Q: What is the target, and where does the binder sit?

A: It is YusI, an uncharacterized protein from Bacillus subtilis. The site spans helices and loops rich in lysine and arginine. All structures and binding outcomes here are computed predictions, not measurements.

Q: Here is the target sequence: MSLTFYWYPKCGTCRKAKKWLEEHGKEINEIHIAEQPPSKEELKALYEKSGLDLKKFFNTSGMKYRELNLKEKLYHMSEDEQLELLASDGMLIKRPLTTDGEKVTVGFKEDQFEENWA

And the starting design, a 66-residue minibinder: GAVDDIEDLLDDIEEIRKNKRFAVADLREAGEGNERARRKFRYQIIMYTLTTIDKLRDILRIVRNM

Computed backbone of the complex, before any changes:
Amino acid sequence: MSLTFYWYPKCGTCRKAKKWLEEHGKEINEIHIAEQPPSKEELKALYEKSGLDLKKFFNTSGMKYRELNLKEKLYHMSEDEQLELLASDGMLIKRPLTTDGEKVTVGFKEDQFEENWA
Amino acid sequence: GAVDDIEDLLDDIEEIRKNKRFAVADLREAGEGNERARRKFRYQIIMYTLTTIDKLRDILRIVRNM
């Protein structure tokens, strides 16, 4: 079964993750995260399955995150508001997002990929 | 843990460095005399540099609390 892989081609972390998956024989369904971002409903499902803090889903290194002053503002937003914000602009979402429908990883760390996808 | 958080912050700083390189390449492609491209470039470098500073401060905060 293929993995769903939300990525941005100019993202170095995304390219490392893609290479790792391909080297491990995984079939991936690549989705450009800015062109076809996950919906609010999809993000909520991924978040609930992840066990991660919702902040981990934000691209804190990105221009948009800084422009919107989200380091300060997220403190005062509900989870529903944060999910709505993430769905509004795929450039706000931490990439890559990798999922088989049951598990999800956010970003790329080799040990996390070994544990979840190997 | 604190070490994992520091590693994440270091990775973020490296990604920002790469984004600054893309900003340089974009300006060179548009031409360094292009006023609009120059303003965009200046803005990008300032904002990315401020983001790097914030992440470095976060690293220091983590180390102090170890």

How do they meet?

A: On binder helix 1, D8 and D12 form salt bridges with target K109 and K94. Helix 2 lies against target M63, R66 and E67. Each variant is made from the best design so far, its parent, and compared with it.

Q: Do E15→D in helix 1 and K55→N in helix 2 make this binder stickier?

A: No, it is predicted to be less sticky, so the parent stays. Binder position 15 only grazes the target either way. The shorter N55 loses the lysine's hydrogen bond to target T60 and its contact with S61, while binder D12 loses its salt bridge. Either substitution could be responsible.

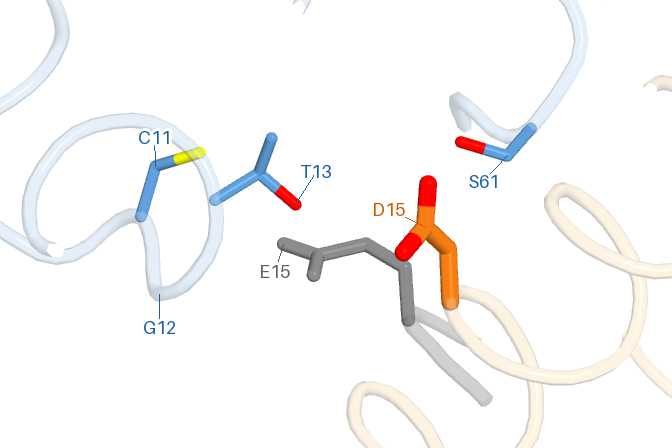
E15→D near target C11, G12, T13 and S61, with the old side chain gray, the new one orange and target residues blue. Each close-up shows one of several predicted models, with close polar atoms joined by dashes; the text counts only contacts that most of the models share.

Q: Tighter or looser binding after T51→D and K55→S in helix 2?

A: Far looser, by prediction, and both are dropped. In the parent, T51 and K55 hydrogen-bond to target R66 and T60, respectively. Disrupting those bonds may matter, but the variant cannot be placed reliably, so its contacts are unknown.

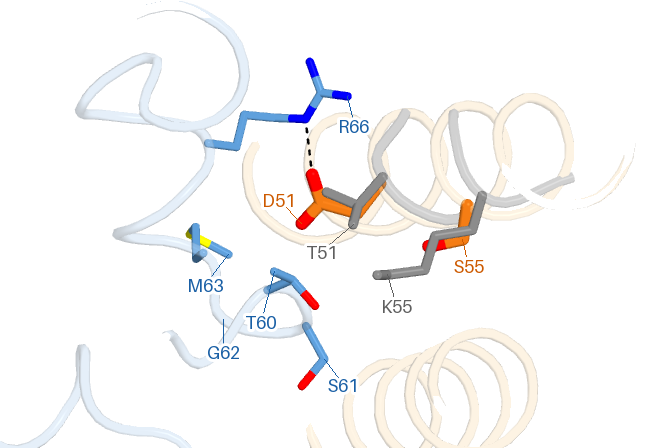
T51→D and K55→S with target T60, S61, M63 and R66.

Q: Is the variant with Q44→F and Y48→D in helix 2 a weaker or stronger partner?

A: Apparently neither, as modelled, so the parent stands. F44 rests on target M63 as the glutamine does, while D48 gives up most of the tyrosine's contact there. Binder M47 also leaves M63, but gains along helix 1 may compensate.

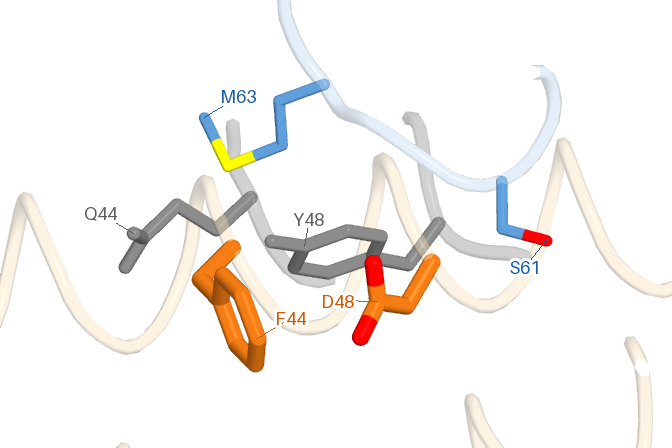
Q44→F and Y48→D beside target S61 and M63.

Q: What would you anticipate from I16→V in helix 1 with R36→E in helix 2?

A: A slight predicted improvement, and both carry forward. The smaller V16 still touches target S61, and binder E15 now settles there too. Position 36 has no lasting target contact, though an acid might suit this positively charged site from a distance. Neither substitution can be credited alone.

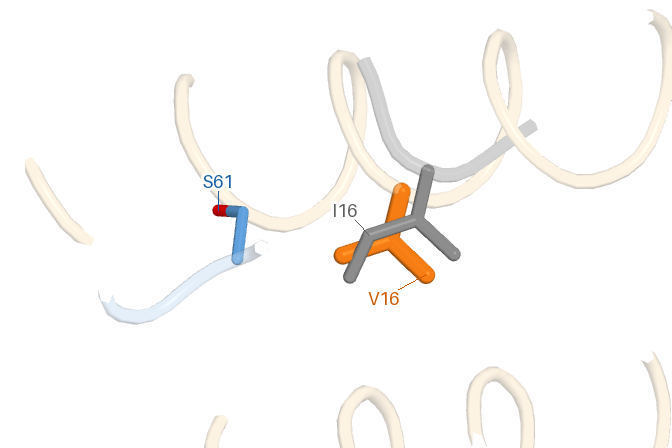
I16→V beside target S61.

Q: Will K18→R in helix 1 let the binder engage more strongly?

A: No, about as strongly in the prediction, and it is not kept. R18 adds contact with target G12 and a hydrogen bond to T13. Like the lysine, though, it holds a positive charge near target K16, which may offset the gains.

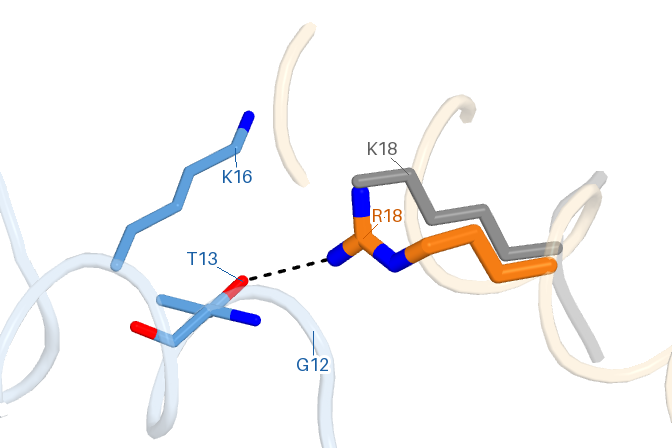
K18→R with target G12, T13 and K16.

Q: Does N19→S in helix 1 make the binder stickier?

A: Yes, it is computed to be stickier, and becomes the parent. N19 only brushes target S61, and S19 makes no stable contact. However, binder E15 gains a hydrogen bond to the target's T13 backbone, while binder K18 and F22 meet target G12 and C11. The smaller side chain may let its neighbors fit more closely.

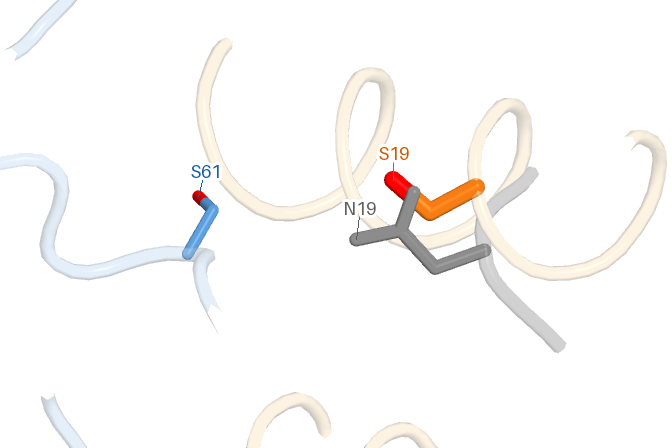
N19→S near target S61.

Q: Tighter or looser after D11→T and E15→Y in helix 1, plus D54→M in helix 2?

A: The prediction is much looser, so none is kept. The parent's D11 and D54 pair with target K109 and R66, and its E15 hydrogen-bonds to T13. Stripping acids from a binder facing a basic site is plausibly costly, but the new arrangement is too uncertain to interpret.

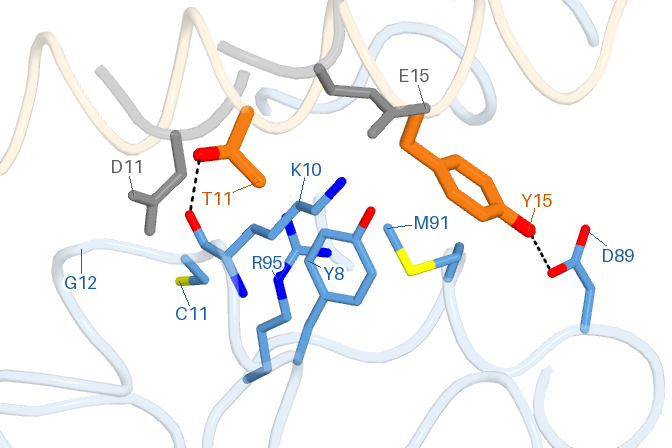
E15→Y and D11→T, with the old binder laid onto the new pose, near target Y8, K10, C11, D89, M91 and R95.

Q: Is the variant with E15→H and Y48→I a weaker or stronger partner?

A: Far weaker, it appears from the model, and the parent remains. H15 loses the glutamate's hydrogen bonds to target T13, and I48 loses the tyrosine's contact with target M63. The earlier variant containing Y48→D holds level, so suspicion leans toward position 15, without proof.

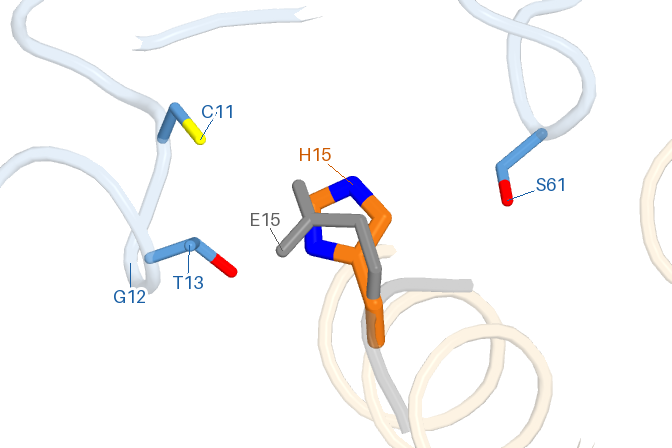
E15→H with target C11, G12, T13 and S61.

Q: What would you anticipate from D11→N alone?

A: Essentially no change in predicted binding, so D11 stays. The neutral amide gives up the salt bridge to target K109, suggesting that this pair adds little, as is common for charges exposed to water.

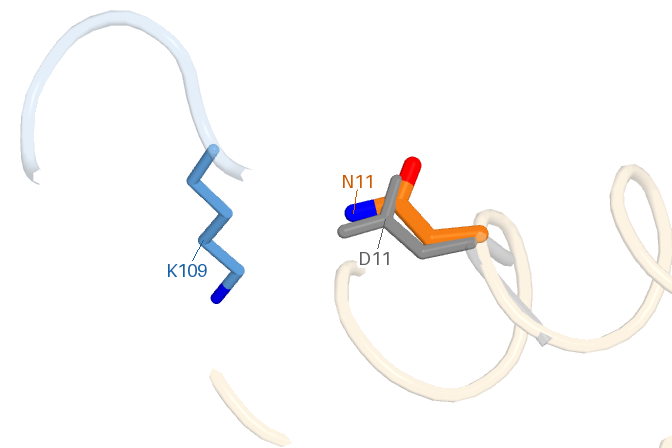
D11→N beside target K109.

Q: Will K18→F and K20→L in helix 1, with L50→G in helix 2, let it engage more strongly?

A: Yes, more strongly as computed, and all three carry forward. F18 lies against target C11, G12 and R15, and the like charge near target K16 is gone. Position 20 stays off the interface. G50 trades the leucine's packing on target R66 for a backbone hydrogen bond to it. Relieving repulsion while adding packing is a plausible explanation, but no variant isolates it.

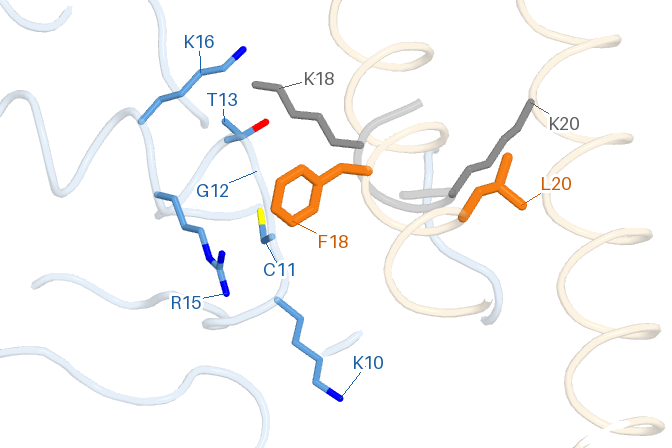
K18→F and K20→L with target C11, G12, R15 and K16.

Q: Do D12→I and F22→W in helix 1, with Q44→W, make it stickier?

A: No, far less sticky by prediction, and all are discarded. The tryptophans keep the existing contacts with target K10 and M63. I12 merely touches target S61, whereas D12 hydrogen-bonds to T60 and S61 and pairs with K94. Losing that polar network is the likeliest cause, though added bulk may contribute.

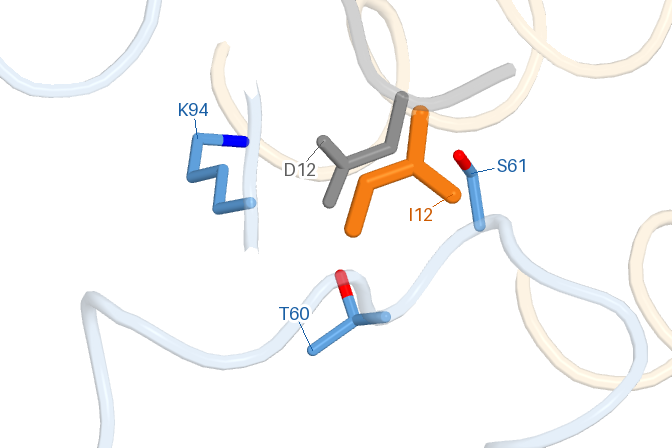
D12→I with target T60, S61 and K94.

Q: Tighter or looser after E15→Y by itself?

A: Looser, as modelled, so E15 stays. The tyrosine still contacts target C11 and S61 and finds hydrogen bonds to N59 and R95, but loses those to T13 and the G12 backbone. Carboxylates accept hydrogen bonds from backbone amides well, which probably explains the preference.

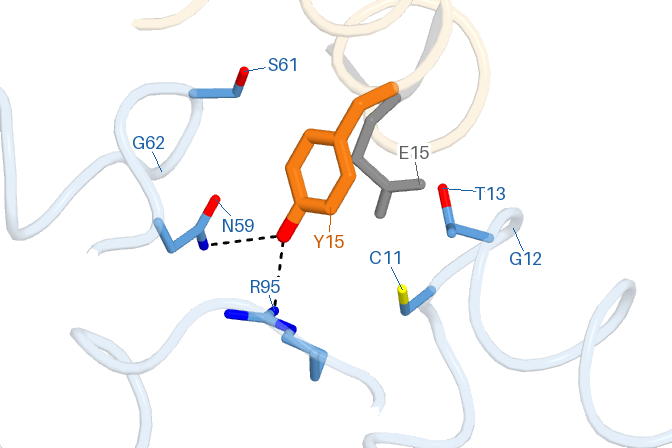
E15→Y among target C11, G12, T13, N59, S61 and R95.

Q: Is the D11→S variant a weaker or stronger partner?

A: Neither, the prediction suggests, and the parent is retained. S11 has no persistent target contact. As with asparagine, this position's salt bridge to target K109 seems dispensable.

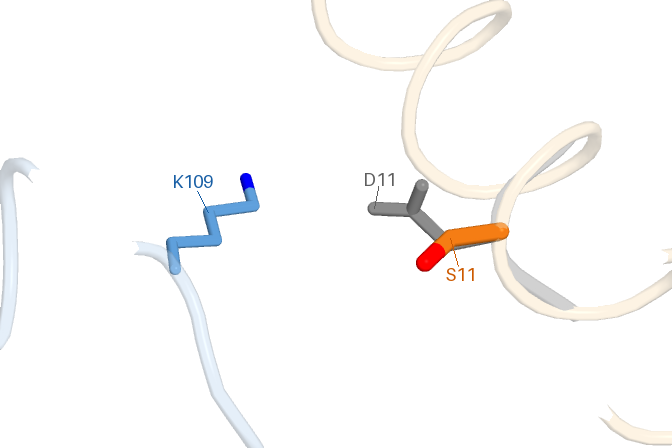
D11→S near target K109.

Q: What would you anticipate from G50→Y?

A: Essentially unchanged binding is expected, so G50 stays. Y50 leans on target R66 in place of the backbone hydrogen bond. The position seems to tolerate very different sizes.

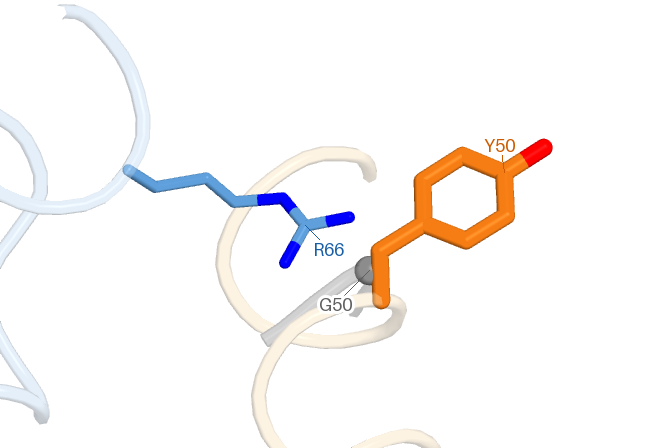
G50→Y beside target R66.

Q: Which design is best overall?

A: The one carrying I16→V, K18→F, N19→S, K20→L, R36→E and L50→G. It is predicted to bind far better than the start, with a confidently modelled interface.

Its sequence is: GAVDDIEDLLDDIEEVRFSLRFAVADLREAGEGNEEARRKFRYQIIMYTGTTIDKLRDILRIVRNM

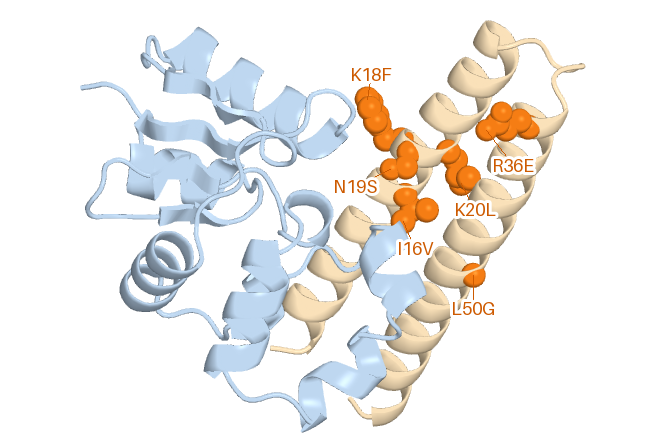
The final complex, with the target pale blue, the binder pale orange and side chains that differ from the start as orange spheres.

Q: What does this target want from a binder?

A: On helix 1, the predictions favor acids that make several polar contacts. The clearest is E15, reaching target G12 and T13. D12, at target T60, S61 and K94, probably matters too, whereas D11 is replaceable. They also favor a small serine at 19 and, on evidence from combined substitutions, valine at 16 and an uncharged aromatic at 18.

On helix 2, the best model has Y43, Q44, M47 and Y48 around target M63, D54 and D58 paired with target R66 and K71, and K55 reaching target T60. Position 50 is permissive. The predictions argue against replacing E15 and, less certainly, against making D12 hydrophobic, shortening K55 or leaving a positive charge beside target K16.